Designing an antibody Fv against the F subunit of a vacuolar ATPase

The target was the vacuolar H+-transporting two-sector ATPase F subunit from Gammaproteobacteria.

Target sequence: MTVPVFIGDEWTAAGWRLAGARVMVPDVEPAAVRAAFDEACEASPPLVLVAARFARLLDSDRLMQARRMLDPPVLVIGDAAGSDRPDDVAGAIRERMGVAR

Starting Fv sequence: VH: QVQLQESGPGLVKPSETLSLTCTVSGGSVSDYVSSWIRQPPGKGLEWIGYILSEGDTDYNPSLKSRVTISVDTAKNQFSLNLNSVTAADTAVYYCARNDDDGEIISLSAIEFDVWGQGTPVTVSS VL: DIVMTQSPLSLPVTPGEPASMSCRSSQSLSKSGVLNFLDWYLQKPGQSPQLLIYLAFLRLSGVSDRFSGSGSGTNFTLKISRVEAEDVGVYYCMQSRQLPPTFGPGTKVDIK

Co-folded model of the target and the binder:
């Protein structure tokens, strides 16, 4: 069965892997991130999660294409500058993924 | 800060075409998915459809045969045309979009966190 | 289309006290078994709707922590821990699970 896909850095990948996500850790450069994102979406997972730093490397055309599509849903997660509780959102999603089993 | 403003005639005769424009300020229409939503008097909300900056659209099946949404990137505007209107099309019409810069909200097109003020449209003889 | 229902349709409230309202969908709004594609909007008198909660439980930035969303599958709840006068308006749930997105009929919250 397909599982959510997380695209991000190695440091955060372990928590998403333990929550049951498929993890992709591309090089931090536009072409590598675009390739990982395209592969994740083609697999038609129930959800694609992209760390904010990686999402910023996707070009605006690709982001707009993802925005028009409902399947898969795409969430950008991470530590926004000025956010009161960035870890609360990501942690809450991971906890629910683990508890739902 | 992105703002949306609806404009167009408030009174339309039956069988004619309803035309509305949404003007985007403080941001670019090219960067986001642009939607129309309406609210008939005393009733709930109904999604009409959306358009991407490159022109791709998706419409509510209940309206699809009569609705056209278009975008004008040079004017930073998107528009609604609804053909062959009847009294049932009387509503407040809103433009809306997801203006998430990617930190907390889905990139999916159907969350509406920025709305215009709404423009009332009456279909009457 | 997924049909959304809400109860109660009218909810008189007393400032300072908690309030709770329900939303039900004709089909499961769950994807992945974890995330439920259900949003809550508030429409204050004379204003446009404003998004409060997305994915059933996540508050939009700037929304008071007095608001909390919960539920899964076909049954969802919005709670206000301590009602204030500014909370008056109509609360709509909306499913974002599939096109077309569809709204519930609303719960009108008003001061007793």
């Amino acid at each position: 069965m397909t599982v959510p896909v997380f695209i991000g850095d190695e440091w955060t990948a372990a928590g998403w892997r333990l929550a049951g996500a498929r993890v992709m850790v591309p090089d931090v450069e536009p072409a590598a991130v675009r390739a990982a994102f395209d592969e994740a979406c083609e697999a038609s997972p129930p959800l694609v999660l992209v760390a904010a730093r990686f999402a910023r490397l996707l070009d605006s055309d690709r982001l707009m294409q993802a925005r028009r599509m409902l399947d898969p849903p795409v969430l950008v997660i991470g530590d926004a500058a000025g956010s009161d509780r960035p870890d609360d959102v990501a942690g809450a999603i991971r906890e629910r993924m683990g508890v739902a089993r | 800060q992105v703002q949306l403003q609806e404009s167009g005639p408030g009174l339309v005769k039956p069988s004619e075409t309803l035309s509305l424009t949404c003007t985007v300020s403080g941001g670019s229409v090219s960067d986001y998915v642009s939607s129309w939503i309406r609210q008939p008097p005393g009733k709930g909300l109904e999604w009409i459809g959306y358009i991407l900056s490159e022109g791709d659209t998706d419409y509510n099946p209940s309206l699809k045969s009569r609705v056209t949404i278009s975008v004008d990137t040079a004017k930073n505007q998107f528009s609604l045309n609804l053909n062959s209107v009847t009294a049932a099309d009387t509503a407040v019409y809103y433009c809306a979009r997801n203006d998430d810069d990617g930190e907390i909200i889905s990139l999916s097109a159907i969350e509406f966190d920025v709305w215009g003020q709404g423009t009332p449209v009456t279909v009457s003889s | 289309d997924i049909v959304m229902t809400q109860s109660p349709l009218s909810l008189p409230v007393t400032p300072g006290e908690p309030a709770s309202m329900s939303c039900r969908s004709s089909q499961s709004l769950s994807k992945s078994g974890v995330l439920n594609f259900l949003d809550w909007y508030l429409q204050k008198p004379g204003q446009s709707p404003q998004l409060l909660i997305y994915l059933a439980f996540l508050r939009l930035s700037g929304v008071s922590d007095r608001f909390s969303g919960s539920g899964s599958g076909t049954n969802f709840t919005l709670k206000i821990s301590r009602v204030e006068a500014e909370d008056v308006g109509v609360y709509y749930c909306m499913q974002s699970r599939q096109l077309p997105p569809t709204f519930g009929p609303g719960t009108k919250v008003d001061i007793k």

Every structure and outcome here reflects how a predictive model saw the interface, and none was measured in a laboratory.

1. The first candidate was H:G102F + L:V34E + L:F57Y (H: and L: mark the binder's heavy and light chains, target residues have no prefix, and each chain is numbered sequentially). In the starting Fv, the initial template, H:Gly102 in CDR-H3 grazed Val76, L:Val34 in CDR-L1 lay against Arg96 and Met97, and L:Phe57 in CDR-L2 rested on Ala92 and Arg96. The candidate underperformed in silico and was dropped. It could not be placed reliably on the target, so no contacts explained the loss, though a charge at the greasy L:34 site or a ring in place of flexible glycine may have hurt.

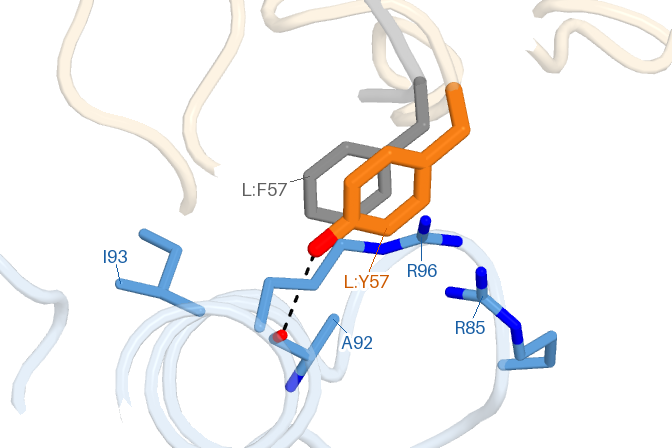
L:F57Y with the old side chain in gray, the new one in orange, and target residues Arg85, Ala92, Ile93 and Arg96 in blue. The close-ups each come from a single predicted structure, whose polar contacts are dashed; the text counts only contacts that most of the models share.

2. Next came H:L107T + L:L55R + L:F57M. H:Leu107 in CDR-H3 paired its backbone with Val74 and packed against Val74 and Val76, while L:Leu55 in CDR-L2 touched Leu75 on the same target strand. L:Phe57 covered Ala92 and Arg96. Predicted affinity decreased sharply, and the template stayed. No dependable binding mode emerged. Replacing leucines with polar or charged residues plausibly suited this hydrophobic strand poorly, but the changes were not tested separately.

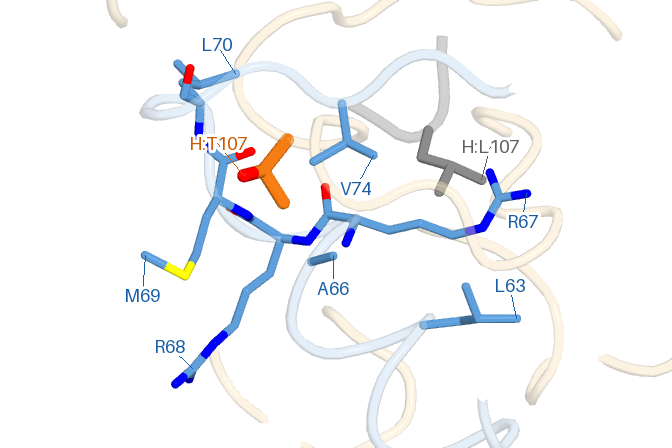
H:L107T, overlaid on the template's pose, near Leu63, Arg67, Leu70 and Val74.

3. H:D31G + H:I104V altered H:Asp31 in CDR-H1, which only brushed Met64, and H:Ile104 in CDR-H3, which only brushed Val76. This candidate was predicted to bind far better and became the template. H:Gly31 just reached Arg67, whereas H:Val104 nestled among Leu75, Ile77, Val89 and Ile93. Backbone hydrogen bonds formed from H:Glu103 to Gly78 and from H:Ile105 to Val76, and H:Leu52 met Met64. The smaller valine may have let the loop pair further along the target strand, although the glycine could also have contributed.

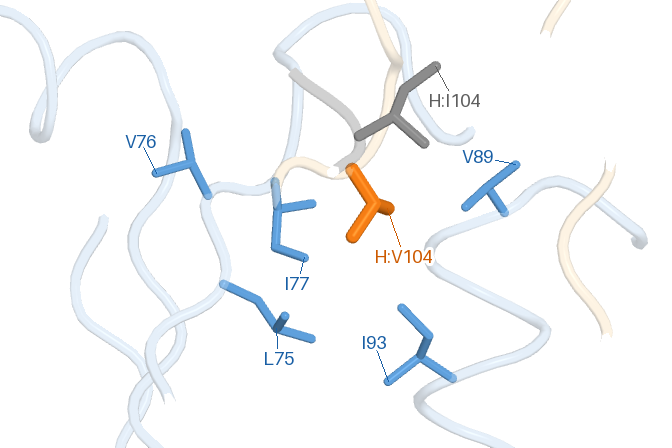
H:I104V with Leu75, Val76, Ile77, Val89 and Ile93.

4. In H:E54P + L:S32T, the outgoing residues were H:Glu54 in CDR-H2, against Met64, and L:Ser32 in CDR-L1, against Pro46. Predicted affinity decreased, so neither change was kept. H:Pro54 made no lasting contact, while L:Thr32 still touched Pro46. The binder shifted, and H:Val104 left Leu75 and Ile77, met Pro86 and took over the Gly78 backbone bond from H:Glu103. The lost packing may have outweighed these gains.

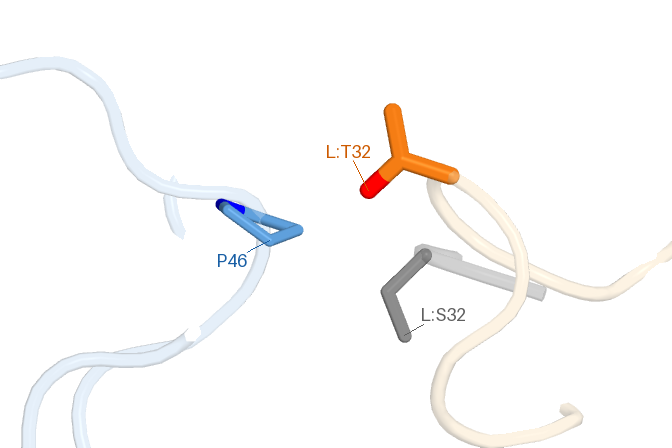
L:S32T beside Pro46.

5. H:V33F + L:V34I enlarged H:Val33 in CDR-H1, by now scarcely touching Arg67, and L:Val34, which lay on Arg96 and Met97. The pair outperformed the template in silico and was carried forward. H:Phe33 spread across Met64, Arg67 and Arg68, and L:Ile34 reached Pro4, Pro46 and Met97. As the pose shifted, Arg68 gained a salt bridge with H:Asp58 and a hydrogen bond with the H:Thr57 backbone. These gains probably offset the loss of the Gly78 bond and of H:Val104 packing against Leu75 and Ile77. An aromatic ring can lie well against methionine and the long side chain of arginine.

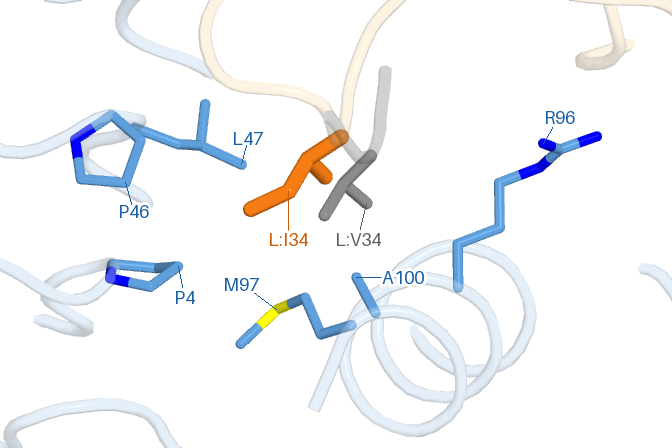
L:V34I among Pro4, Pro46, Leu47, Arg96, Met97 and Ala100.

6. H:L107F + L:L58I followed. In this template H:Leu107 only skimmed Arg67, and L:Leu58 in CDR-L2 sat against Val89. Predicted affinity was essentially unchanged, and the template was retained. H:Phe107 contacted Leu63, Arg67, Val74 and Val76, and L:Ile58 kept Val89. However, H:Ile105 lost Ile77 and Val89, and H:Ser106 lost its backbone pairing with Val76, suggesting that one part of the loop gained at another's expense.

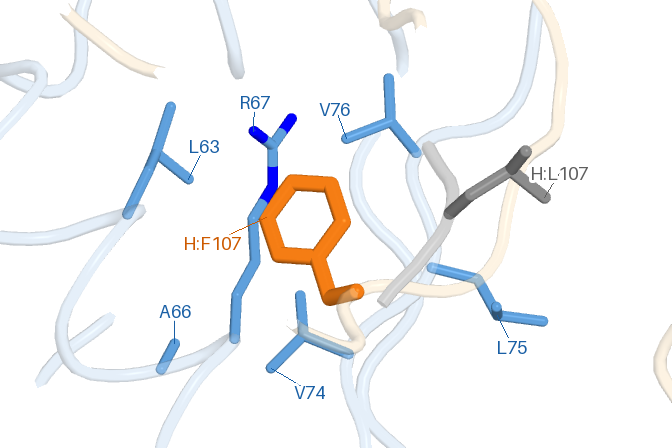
H:L107F, with the old binder overlaid on the new pose, near Leu63, Arg67, Val74 and Val76.

7. H:E54L + L:Y54K replaced H:Glu54, which now sat near the similarly charged Asp61, and the framework residue L:Tyr54, which grazed Val89. The candidate performed about as well as the template in silico and was not adopted. H:Leu54 hardly reached Asp61, and L:Lys54 found no stable partner. Removing the repulsion brought no net benefit in this pairing, perhaps because neither new side chain offered the target much.

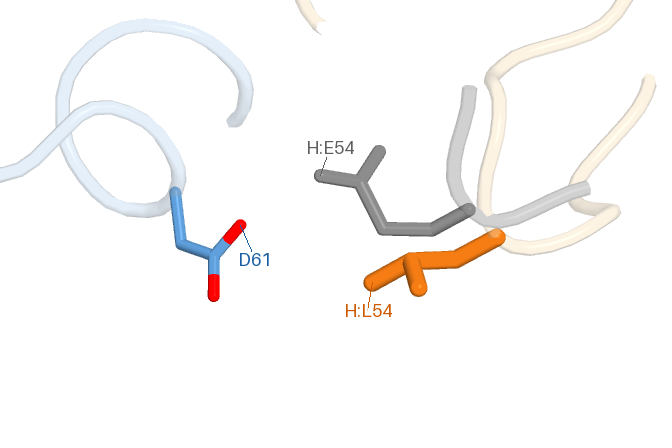
H:E54L beside Asp61.

8. H:D100I + L:S32L put hydrophobic side chains in place of H:Asp100 in CDR-H3, which had no persistent target contact, and L:Ser32, which touched Pro46. The result was predicted to bind far worse and was discarded. The modelled complex was too uncertain to show why. The aspartate may have supported the loop's shape, or leucine may have been too bulky beside Pro46.

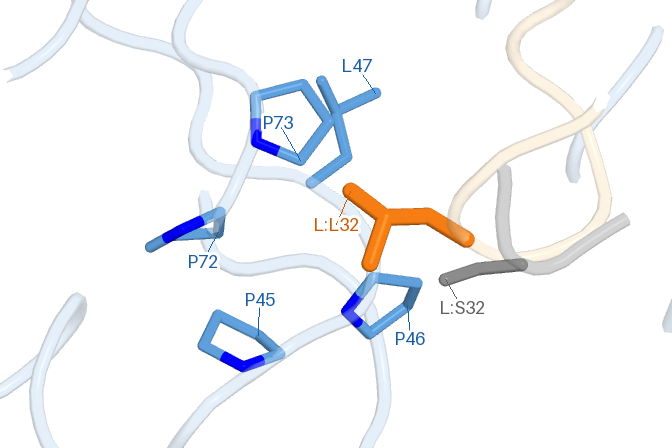
L:S32L, overlaid on the template's pose, near Pro45, Pro46, Leu47, Pro72 and Pro73.

9. H:F33I + L:L58N exchanged the ring lying across Met64, Arg67 and Arg68 and the leucine resting on Val89. Predicted affinity decreased, leaving the template in place. H:Ile33 held Met64 and Arg68 but not Arg67, L:Asn58 only grazed Val89, and the H:Thr57 bond to Arg68 disappeared. Reduced nonpolar coverage at either site was a likely cause.

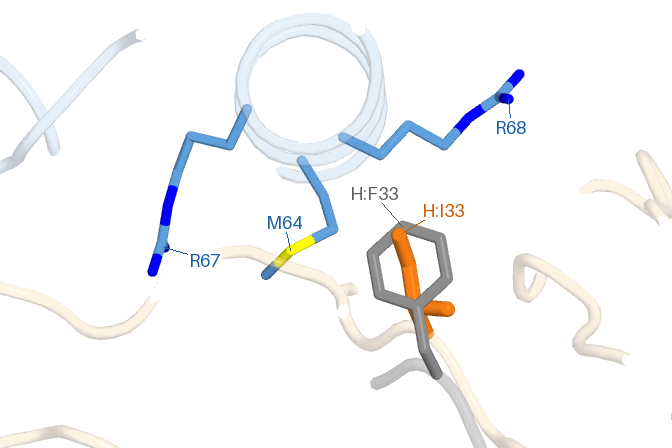
H:F33I with Met64, Arg67 and Arg68.

10. H:G31A + H:L107Y involved residues with only glancing contacts, H:Gly31 with Met64 and H:Leu107 with Arg67. The candidate was predicted to bind about equally well, so the template stood. H:Ala31 remained marginal, and H:Tyr107 leaned on Leu75. H:Ala109 gained a backbone bond with Arg67, but H:Ile105 and H:Ser106 lost the same contacts as in candidate 6. Again, a ring at H:107 came with what looked like an even trade.

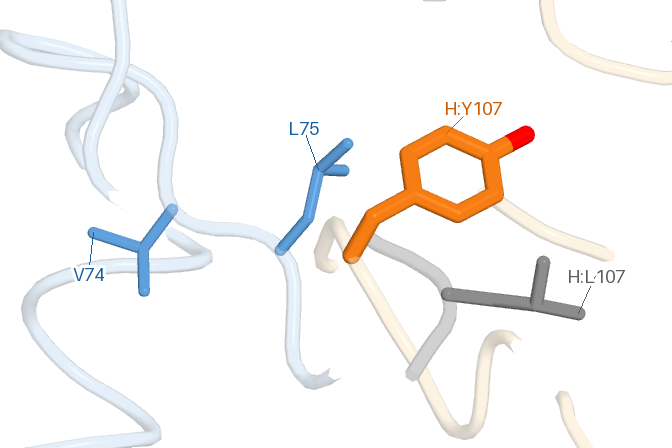
H:L107Y beside Val74 and Leu75.

11. H:D58E + L:F37Y lengthened H:Asp58 in CDR-H2, a salt-bridge partner of Arg68, and added a hydroxyl to L:Phe37 in CDR-L1, which lay on Pro73. This pair underperformed in silico and was set aside. H:Glu58 kept the salt bridge and L:Tyr37 touched both Leu70 and Pro73, but H:Thr57 lost its bond to Arg68, and H:Ile105 left Ile77 and Val89. The longer acid may have disturbed the geometry around Arg68 despite preserving the charge.

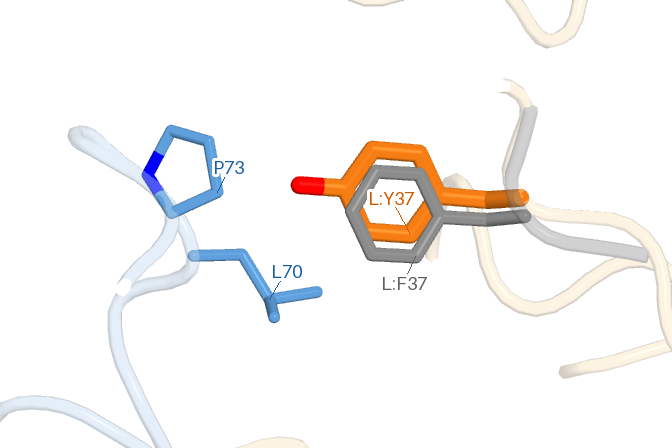
L:F37Y with Leu70 and Pro73.

12. L:N36D + L:F37Y + L:L58I changed only the light chain. L:Asn36 in CDR-L1 had no regular partner, L:Phe37 touched Pro73, and L:Leu58 touched Val89. Predicted affinity increased, and all three changes entered the template. L:Asp36 formed a salt bridge with Arg96, L:Tyr37 lay on Leu70, and L:Ile58 stayed on Val89. In CDR-H3, H:Glu103 regained Gly78, and H:Val104 regained Leu75 and Ile77. The new charge pair was a plausible contributor, since the other two changes had appeared earlier without a gain, but it was never tested alone.

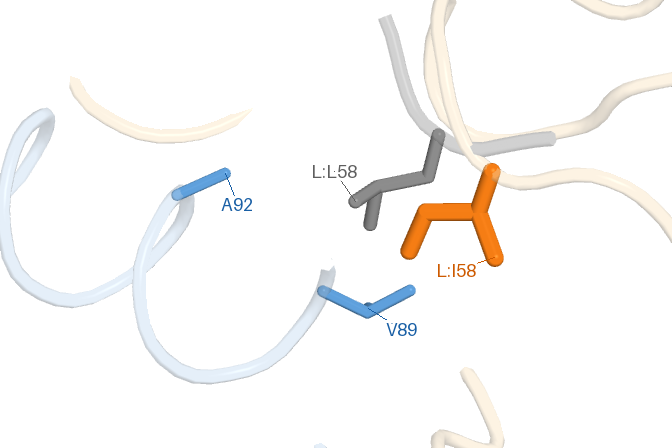
L:L58I beside Val89 and Ala92.

13. H:V104I + H:L107Y + L:I34V came next. H:Val104 sat among Leu75, Ile77, Val89 and Ile93. H:Leu107 now contacted Arg67, Val74 and Val76, with a backbone bond to Val74, and L:Ile34 touched Pro46, Leu47, Met97 and Ala100. The candidate was predicted to bind worse and was not kept. H:Ile104 lay against Arg85 and Val89 instead, H:Tyr107 retained only Arg67, and L:Val34 made merely faint contacts. Each site seemed sensitive to side-chain size, though their shares of the loss could not be separated.

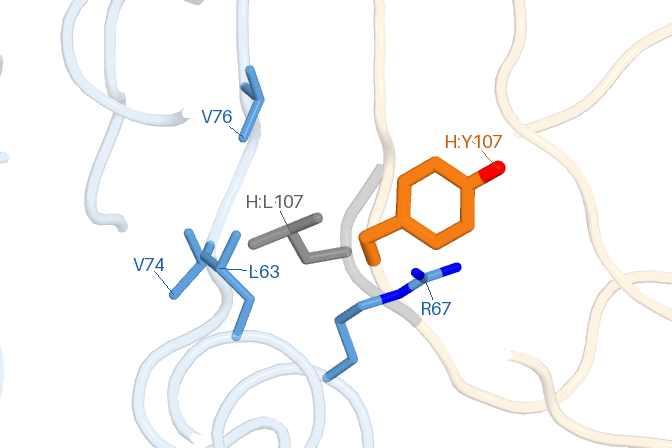
H:L107Y with Leu63, Arg67, Val74 and Val76.

14. H:D58K + L:Y37R placed positive charges where H:Asp58 paired with Arg68 and L:Tyr37 rested on Leu70. It underperformed in silico, and the template remained. H:Lys58 had no consistent contact, although L:Arg37 hydrogen-bonded to the Leu70 backbone and packed against Leu70 and Pro73. The binder moved, losing the H:Thr57 bond to Arg68 and the H:Glu103 bond to Gly78. Reversing the charge that faced Arg68 probably contributed.

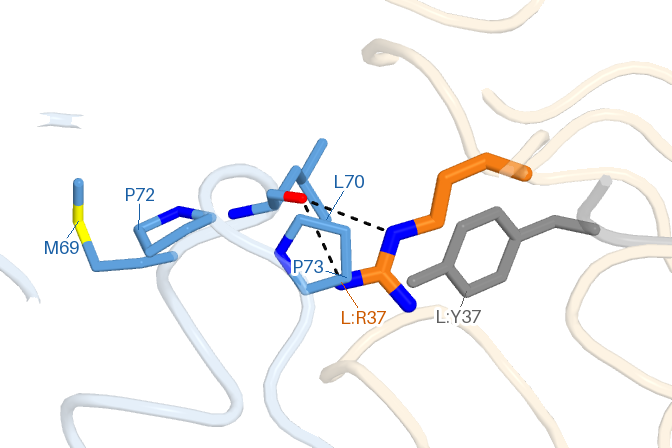
L:Y37R near Met69, Leu70, Pro72 and Pro73.

15. H:S108D + L:S32N replaced H:Ser108 in CDR-H3, whose backbone hydrogen-bonded to Arg67, and L:Ser32, which touched Pro46 and bonded to its backbone. Predicted affinity held about level, and neither change was taken up. L:Asn32 reproduced the serine's contacts, while H:Asp108 lay against Pro73. H:Phe33 lost Met64 and Arg68 as H:Leu52 gained Arg67 and Arg68, so the rearrangements apparently cancelled out.

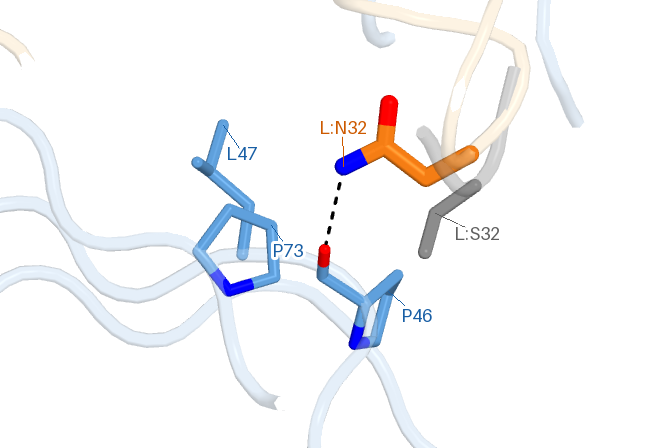
L:S32N with Pro46, Leu47 and Pro73.

The best design overall was candidate 12, which carried H:D31G + H:V33F + H:I104V + L:V34I + L:N36D + L:F37Y + L:L58I. It was predicted to bind far better than the starting Fv, with a confidently modelled interface.

Final Fv sequence: VH: QVQLQESGPGLVKPSETLSLTCTVSGGSVSGYFSSWIRQPPGKGLEWIGYILSEGDTDYNPSLKSRVTISVDTAKNQFSLNLNSVTAADTAVYYCARNDDDGEVISLSAIEFDVWGQGTPVTVSS VL: DIVMTQSPLSLPVTPGEPASMSCRSSQSLSKSGILDYLDWYLQKPGQSPQLLIYLAFIRLSGVSDRFSGSGSGTNFTLKISRVEAEDVGVYYCMQSRQLPPTFGPGTKVDIK

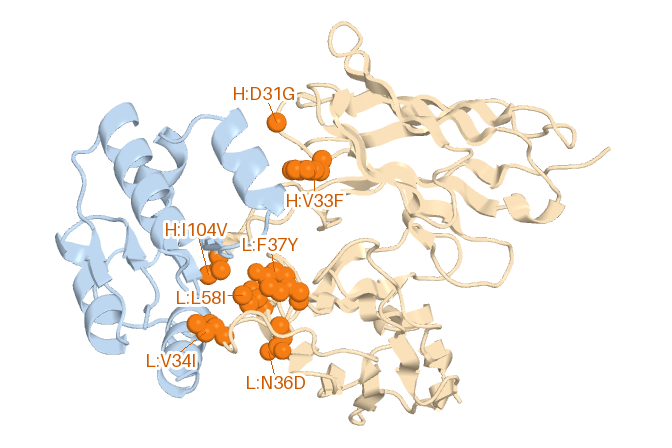
The whole final complex, with the target in pale blue, the binder in pale orange and the side chains that differ from the start as orange spheres.

For this target, the predictions favored a CDR-H3 that ran along the strand, pairing the backbones of H:103, H:105 and H:107 with Gly78, Val76 and Val74. A compact valine at H:104 fitted among Leu75, Ile77, Val89 and Ile93, and leucine sufficed at H:107, where no candidate with a ring brought a gain. Around this core, the preferred design had an aromatic at H:33 over Met64, Arg67 and Arg68, isoleucine at L:34 between Pro46 and Met97, rings at L:37 and L:57, and a branched hydrophobic residue at L:58 on Val89. Acids met the target's arginines, with H:Asp56 and H:Asp58 at Arg68, H:Asp100 at Arg67 and L:Asp36 at Arg96. Serine or asparagine at L:32 could bond to the Pro46 backbone.

The predictions disfavored candidates that put polar or charged residues at the hydrophobic positions H:107, L:34, L:55 and L:58, lengthened or reversed the acid at H:58, placed proline at H:54, or made H:100 and L:32 hydrophobic. Because the changes always came in groups, these preferences were firmer for the combinations than for any single residue.